A phenylalanine on a β-strand, flanked by a tyrosine and a glycine-rich loop, marks the site for this 68-residue minibinder. The target is a DUF1579 domain-containing protein from the Bacteroidota/Chlorobiota group. Every structure and effect described here was computed by a model, and none was measured.

The target sequence: MKSASLFLFIILASSTYRCAEDELTIDCVKATSDMIGTWRGNLNYTNSQANGALHSITLSIISSNGCQFQGISAFEESGTSFVVSGTIDKYGWVEFMETSYEIDGGEYTKCTSESTSSWNNPCNQWPTVRWRPGVKYHEARFRSDPFVLQGEFFSAGGWRSGSVNGNYQIAKD

The starting binder: MEELIEAALSIDDRGEMARALMELVKDHGIDVEALLERSTPRRIRSVIKMVLYKKKQGDFGSDDVYFD

Predicted structure:
Amino acid sequence: MKSASLFLFIILASSTYRCAEDELTIDCVKATSDMIGTWRGNLNYTNSQANGALHSITLSIISSNGCQFQGISAFEESGTSFVVSGTIDKYGWVEFMETSYEIDGGEYTKCTSESTSSWNNPCNQWPTVRWRPGVKYHEARFRSDPFVLQGEFFSAGGWRSGSVNGNYQIAKD
Amino acid sequence: MEELIEAALSIDDRGEMARALMELVKDHGIDVEALLERSTPRRIRSVIKMVLYKKKQGDFGSDDVYFD
């Protein structure tokens, strides 16, 4: 009597479980819309003397078009900011690059605890850590609930600085 | 020429790969735009985009992260 109803219920349950593979991808247009807003966190340089300094980033994503977005990255310690352009794919992989300076805050100096003072070193500490934020390429996984971007960045650096690498995690306000 | 590009693209550190490609632009005039058009792996494409930025600046050392 109830065997046909149970069989039909099992078939319906099986068809709903096929949607799990669709949940391995995201709607990247919706994801970029969800990304609009302010994201805050830090850069952690892994193979650079810059890791002795705090690198507070605010990423303001201002607009989106399809699975592409644009915004501003700003660094509290240096006062430097960049125009950014980026994308997110259907797997939640985010890439963005700083494409030009918005504000070039110039060189920022952080004193180490071991420096000795000199007239050409603004700190009582030596050695100093000096950097001027340069253009970086960023990659991340987009996560929701809560909204987080977590990944890595790199730069070719300049003639004197060499290449740099690091990681970061930023959260949407 | 392809051997030099392949050697550069085999470098594991992405920042150093970018620097190696920048040297090929400077010393051999490689076509970075064409290289981007033909490159599929995301890792390589990200490096080529960094090289294109540095090439566009016209001075590979002008925007820097400095260290003492």
């Amino acid at each position: 009597m109830k065997s046909a109803s149970l069989f039909l219920f099992i078939i319906l349950a099986s068809s709903t479980y096929r949607c799990a593979e669709d949940e391995l991808t995201i709607d990247c247009v919706k994801a970029t819309s969800d990304m609009i807003g302010t994201w805050r966190g830090n850069l952690n340089y892994t193979n650079s003397q810059a890791n002795g300094a705090l690198h507070s980033i605010t990423l303001s994503i201002i607009s989106s078009n399809g699975c592409q977005f644009q915004g501003i990255s700003a660094f509290e310690e240096s006062g430097t900011s960049f125009v950014v352009s980026g994308t997110i794919d259907k797997y939640g992989w985010v890439e963005f690059m700083e494409t030009s300076y918005e504000i070039d805050g110039g060189e920022y100096t952080k004193c180490t605890s071991e420096s000795t003072s000199s007239w050409n070193n603004p700190c009582n500490q030596w050695p100093t850590v000096r950097w001027r934020p340069g253009v970086k390429y960023h990659e991340a996984r987009f996560r929701s609930d809560p909204f987080v971007l977590q990944g890595e960045f790199f730069s070719a650096g300049g003639w004197r600085s060499g290449s740099v690498n690091g990681n970061y995690q930023i959260a949407k306000d | 020429m392809e051997e030099l590009i392949e050697a550069a693209l085999s470098i594991d550190d992405r920042g150093e790969m970018a620097r190696a490609l920048m040297e090929l632009v400077k010393d051999h005039g490689i076509d970075v735009e064409a290289l981007l058009e033909r490159s599929t792996p995301r890792r390589i494409r990200s490096v080529i985009k960094m090289v294109l930025y540095k090439k566009k600046q016209g001075d590979f050392g002008s925007d820097d992260v400095y260290f003492d």

In the starting model, the binder's helix 4 lay across the target's strands around that phenylalanine, Phe154, and its neighbour Tyr137. Helix 2 met the target loop running from Ala156 to Ser163, and the binder's tail reached target Arg130 and Trp131. Each step applied a pair of substitutions to the best binder so far, the working design.

With M22W+Y66K applied, predicted binding was maintained. Binder Met22, in helix 2, had only grazed target Ala156, and tryptophan found no lasting partner. In the tail's short strand, Tyr66 had rested against target Glu107, Arg130 and Trp131, whereas lysine merely brushed Arg132. The aromatic contacts therefore seemed dispensable, but with nothing gained, the starting binder remained the working design.

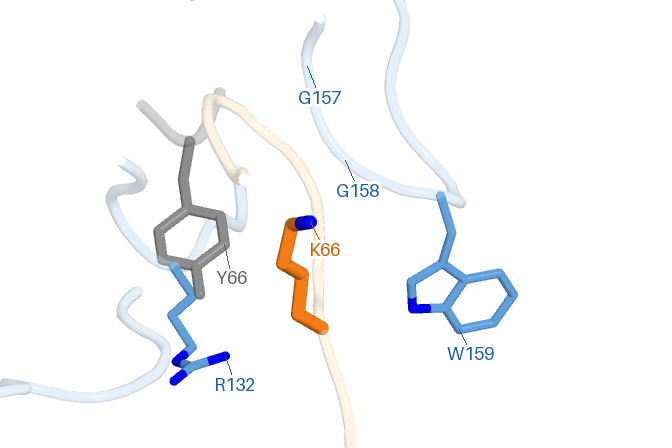
Y66K near target Arg132 and Trp159, with the old binder laid onto the new pose, the old side chain gray, the new one orange and target residues blue. Dashes in these pictures mark polar contacts in a single prediction; the text follows the consensus of the predictions, so the two can differ.

Modelled binding after V47M+D68E was far worse than that of the working design, and the pair was dropped. Methionine in helix 4 touched target Phe154 as valine had. At the binder's terminus, glutamate kept the salt bridge to target Arg130 but lost aspartate's hydrogen bond to Thr128, while binder Arg19 lost its packing against target Ala156 and Ser163. Either longer side chain may have disturbed the fit, though these modest changes hardly explain so large a fall.

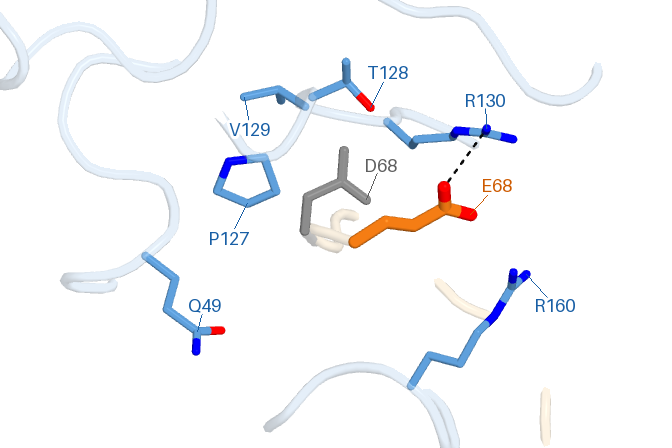
D68E beside target Thr128, Val129 and Arg130.

Once E16D+K26L was made, the predicted interaction was preserved. Both positions lie in helix 2. The shorter Asp16 still hydrogen-bonded to target Ser163, suggesting that either carboxylate could serve. Binder Lys26 had no steady partner, and leucine only skimmed target Trp159. Neither substitution was kept.

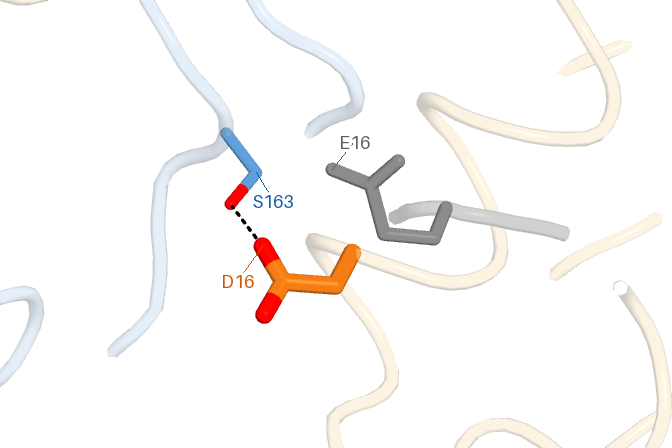
E16D next to target Ser163.

The M50L+Y53N variant showed a large increase in predicted affinity. In helix 4, Met50 had spread over target Val135, Lys136, Tyr137, Phe154 and Ser155. Leucine kept the last two and reached Met97, placing a branched hydrocarbon between nonpolar side chains. One turn along, Asn53 retained tyrosine's contacts with target Met97 and Thr99, gave up Val135, and added a hydrogen bond to the Thr99 backbone. A snugger hydrophobic fit and the new polar anchor may both have helped, but their shares could not be separated. This variant became the working design.

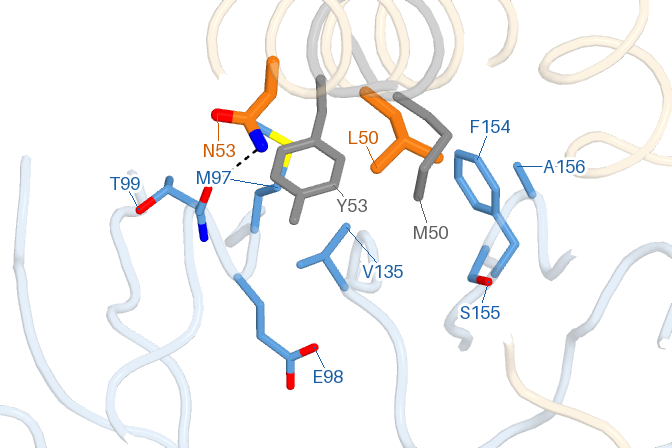
M50L+Y53N among target Met97, Thr99, Val135 and Phe154.

For S46W+D68N, the computed verdict was strongly detrimental. Binder Ser46, in helix 4, had sat against target Tyr137 and Phe154, and the much larger tryptophan also reached Glu139. Neutral Asn68 lost the salt bridge to target Arg130. Elsewhere, binder Arg42 parted from target Glu95, and binder Asn53 lost its hydrogen bond. Crowding along the helix or the missing charge could have been responsible, and the pair was discarded.

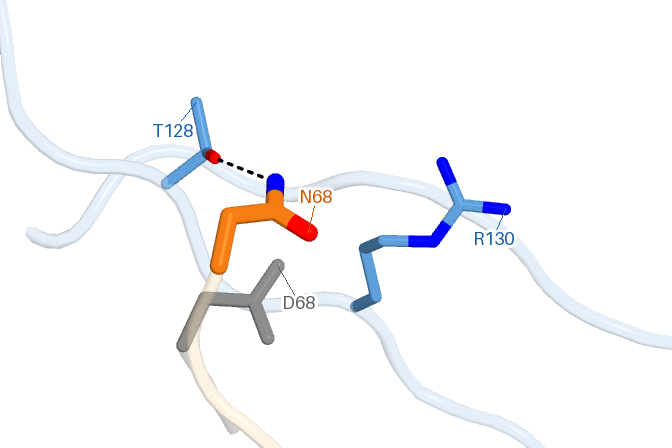
D68N with target Thr128 and Arg130.

With F60L+D68N applied, binding was expected to stay about the same, and the working design stood. Neither side chain at binder loop position 60 made steady contact. Asn68 again gave up the salt bridge, lying loosely by target Thr128 and Val129. That charge pair thus appeared expendable, which pointed to the tryptophan as the likelier problem in the previous step.

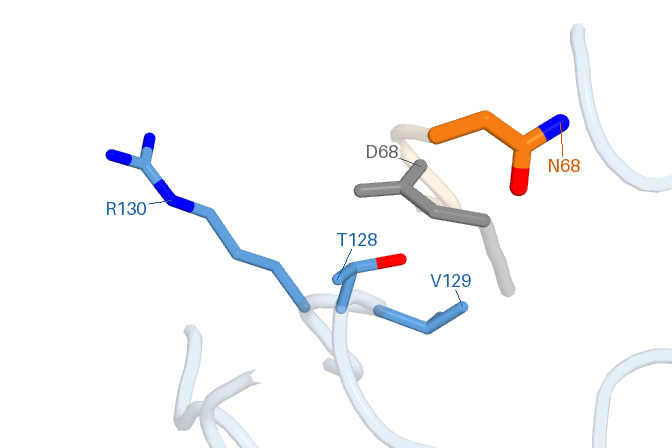
D68N alongside target Thr128, Val129 and Arg130.

Predicted binding after V65D+D68N was worse than that of the working design. Binder Val65 had leaned on target Trp131, but aspartate turned to hydrogen bonds with Arg160 and Ser161. The pose shifted, and binder Asn68 moved from target Arg130 to a spot among Glu98, Trp131 and Arg132. Since D68N had been tolerated in another pairing, the probable cost was replacing a nonpolar neighbour of the tryptophan ring with a charge. The variant was set aside.

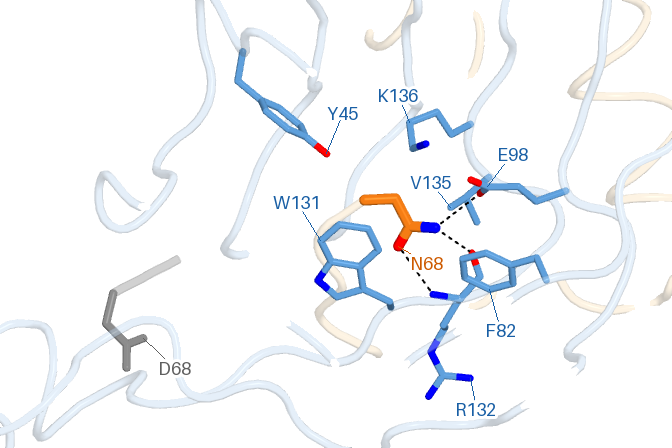
D68N near target Glu98, Trp131 and Arg132, with the old binder laid onto the new pose.

The E16D+V47A variant matched the working design in computed affinity and was not adopted. Binder Asp16 hydrogen-bonded to target Ser163, where glutamate had simply made contact. Alanine at binder position 47 scarcely reached target Phe154, so valine's fuller contact with the ring apparently mattered little.

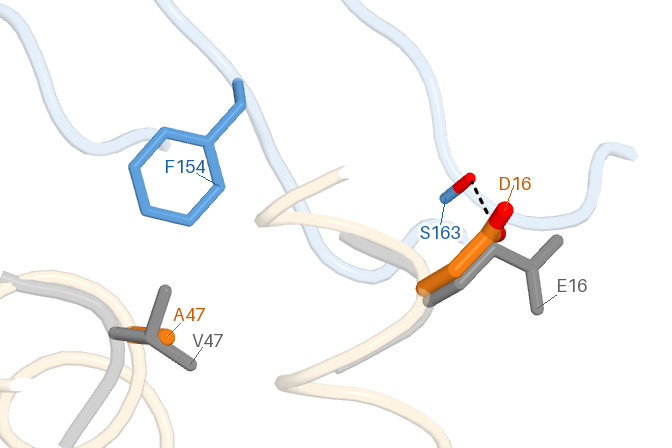
E16D+V47A with target Ser163 and Phe154.

S46A+Y66H was predicted to be inconsequential. Binder Ala46 met target Tyr137 and Phe154 just as serine had, implying little need for the hydroxyl. Binder His66 lost tyrosine's hydrogen bond to target Glu107 but formed hydrogen bonds with Arg130, perhaps an even trade. The working design was unchanged.

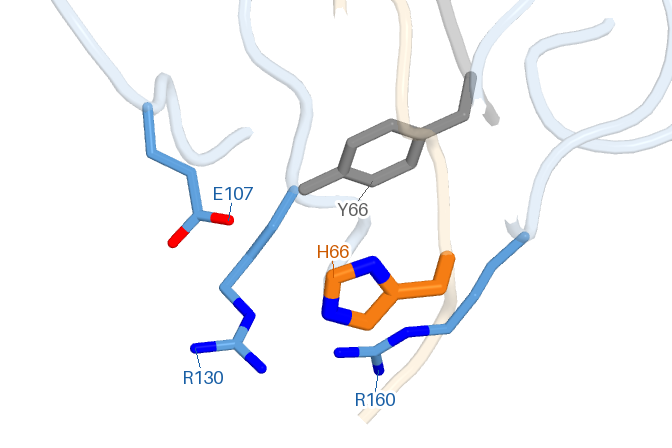
Y66H near target Glu107, Arg130 and Arg160, with the old binder overlaid on the new pose.

With V47T+D63Y applied, modelled binding was reduced, and both were left behind. Binder Thr47 still touched target Phe154, but brought a hydroxyl to a nonpolar contact. In the binder's loop, Asp63 had hovered at the target's surface, whereas tyrosine settled against Ala156, Gly157 and Gly158. Binder Arg19, Arg42 and Tyr66 each lost an interaction, so the new ring may have found room at their expense, though threonine could also have been at fault.

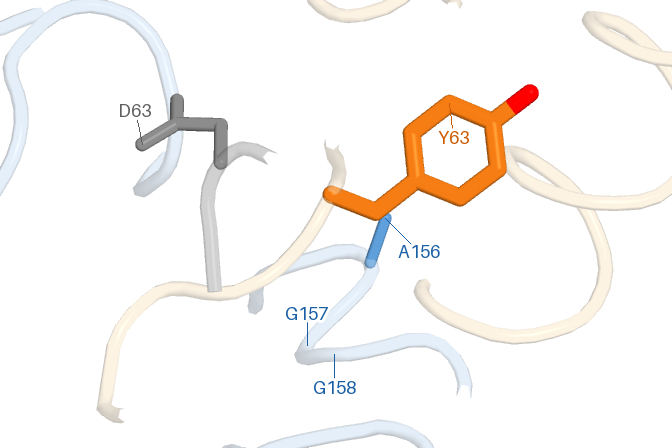
D63Y by target Ala156, Gly157 and Gly158, with the old binder overlaid on the new pose.

Computed binding after E23L+L50V fell far below that of the working design. In helix 2, Leu23 gained a contact with target Trp159 that glutamate had lacked. Binder Val50 kept target Phe154 and Ser155 and picked up Tyr137, but no longer reached Met97. Meanwhile, binder Arg42 came away from target Asp89, Trp93 and Glu95. Valine may have been too short to seat helix 4, or the new helix 2 contact may have tilted the binder. The pair was rejected.

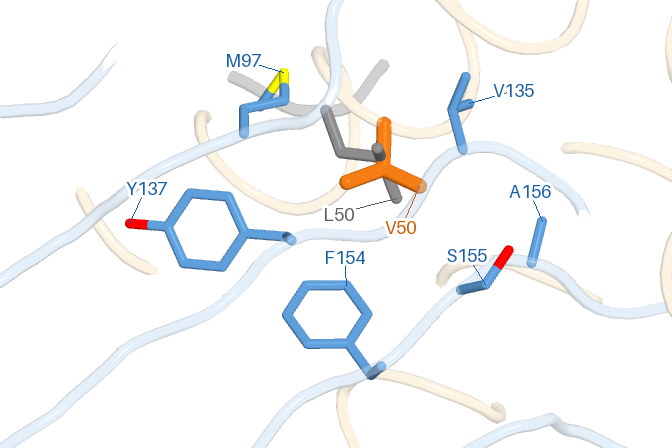
L50V among target Met97, Tyr137, Phe154 and Ser155.

Once R42I+F67I was made, the predicted interaction was undermined. Arg42, in helix 4, had formed salt bridges with target Asp89 and Glu95 while lying against Trp93. Isoleucine, short and uncharged, only grazed Glu139. In the tail, Ile67 kept phenylalanine's contact with target Gln49 but exchanged Ala50 and Val129 for Pro127, Ser161 and Val164. Leaving the acidic patch without a partner is a plausible cause, although the step did not isolate it. Neither substitution went forward.

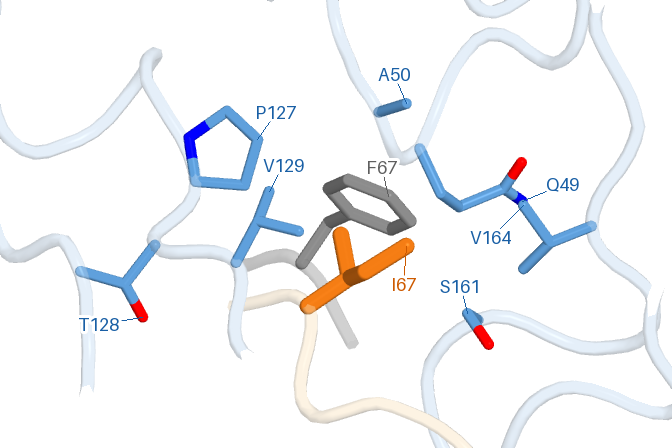
F67I near target Gln49, Pro127, Val129 and Val164.

The L50A+N53R variant showed a steep drop in expected affinity and was discarded. Binder Ala50 touched target Tyr137 and Phe154 but lacked leucine's contacts with Met97 and Ser155. Binder Arg53 kept target Met97 while losing Thr99 and its backbone hydrogen bond. Both features that had arrived with M50L+Y53N were gone, which probably accounts for the fall.

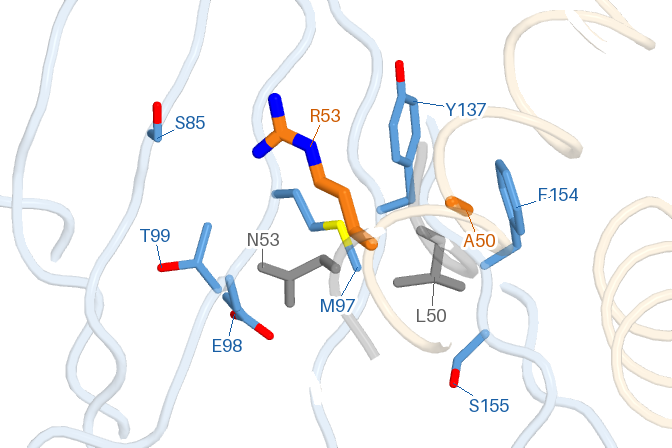
L50A+N53R with target Met97, Thr99, Tyr137 and Phe154.

For R45Q+D59L, the computed verdict was beneficial. Position 45 in helix 4 had no steady target contact as either arginine or glutamine. Nor had Asp59 in the binder's loop, but leucine there nestled against target Tyr101 and Val135, and binder Leu50 gained Val135 and Tyr137. The pair seemed to extend the hydrophobic patch, although an indirect contribution from Gln45 could not be excluded. Both substitutions joined the working design.

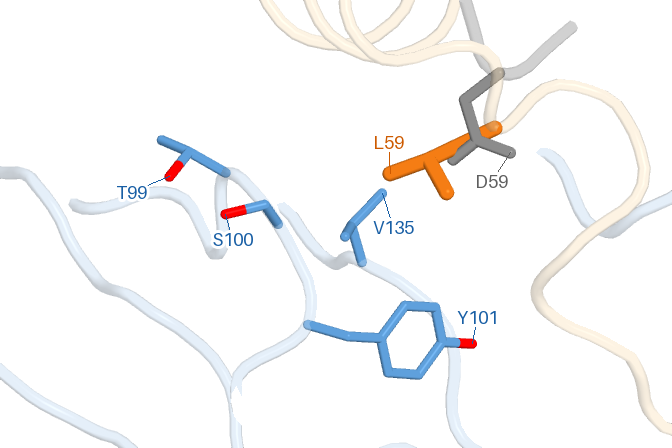
D59L beside target Tyr101 and Val135.

With N53F+D68E applied, predicted binding was sharply reduced. Binder Phe53 still touched target Met97 and Thr99, but its ring could not replace asparagine's hydrogen bond. Binder Glu68 kept the salt bridge to target Arg130, while binder Val65 slipped off target Val164. The result fitted a preference for asparagine at 53, yet D68E had also featured in an earlier large loss, so either could have been to blame. The pair was dropped.

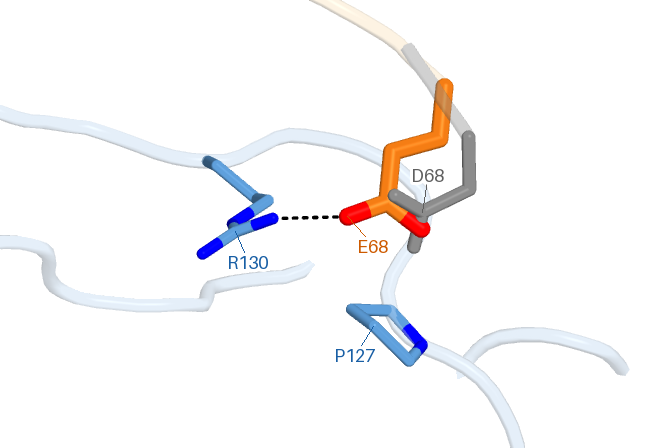
D68E with target Pro127 and Arg130.

Modelled binding after K26Y+S46M was on par with that of the working design, which stayed in place. Binder Tyr26 lay against target Trp159, as lysine by now did. Binder Met46 traded serine's hydrogen bond to target Glu95 for packing against Glu95 and Glu139, while keeping Tyr137 and Phe154. A flexible chain could apparently fit where rigid tryptophan may not have.

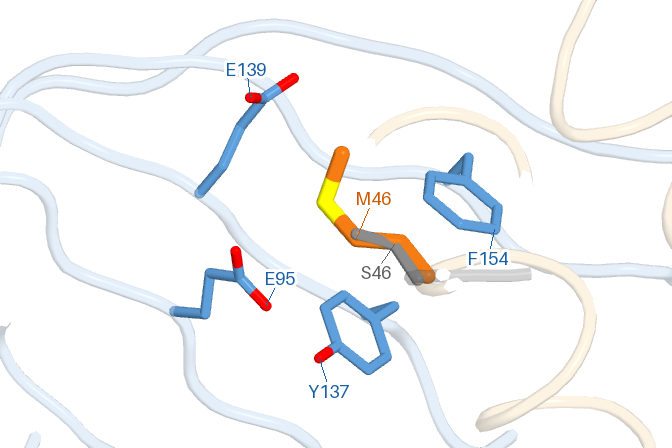
S46M among target Glu95, Tyr137, Glu139 and Phe154.

The best design overall carried R45Q+M50L+Y53N+D59L. It was predicted to bind far better than the start, with a confidently modelled interface.

Its sequence: MEELIEAALSIDDRGEMARALMELVKDHGIDVEALLERSTPRRIQSVIKLVLNKKKQGLFGSDDVYFD

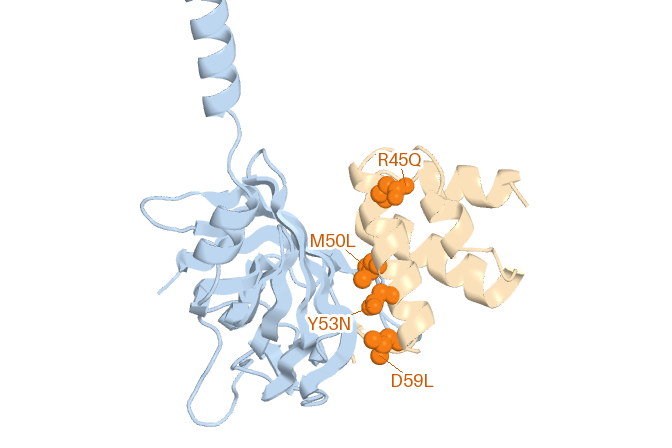
The final complex, with the target pale blue, the binder pale orange and the side chains that differ from the start as orange spheres.

The predictions favor a binder that covers the target's nonpolar strand surface and secures its edges with polar contacts. At the centre, they favor leucine at binder position 50, spanning target Met97 and Phe154, with another at 59 against target Tyr101 and Val135. Around these, they favor asparagine at 53 for the target's Thr99 backbone and arginine at 42 for its Asp89 and Trp93. Binder Arg14, paired with target Glu139 and Glu152, and binder Arg19, gripping the glycine-rich loop, also supported the modelled interface but were never varied.

Binder positions 16, 26 and 66 tolerated the alternatives tried, as did 46 with alanine or methionine and 47 with alanine. The predictions argue against shrinking 50, placing a ring or arginine at 53, removing the charge at 42, or using tryptophan at 46 or aspartate at 65. Methionine or threonine at 47, tyrosine at 63 and glutamate at 68 are also suspect. Because substitutions always came in pairs, each preference is an inference, with the most consistent support for leucine at 50 alongside asparagine at 53.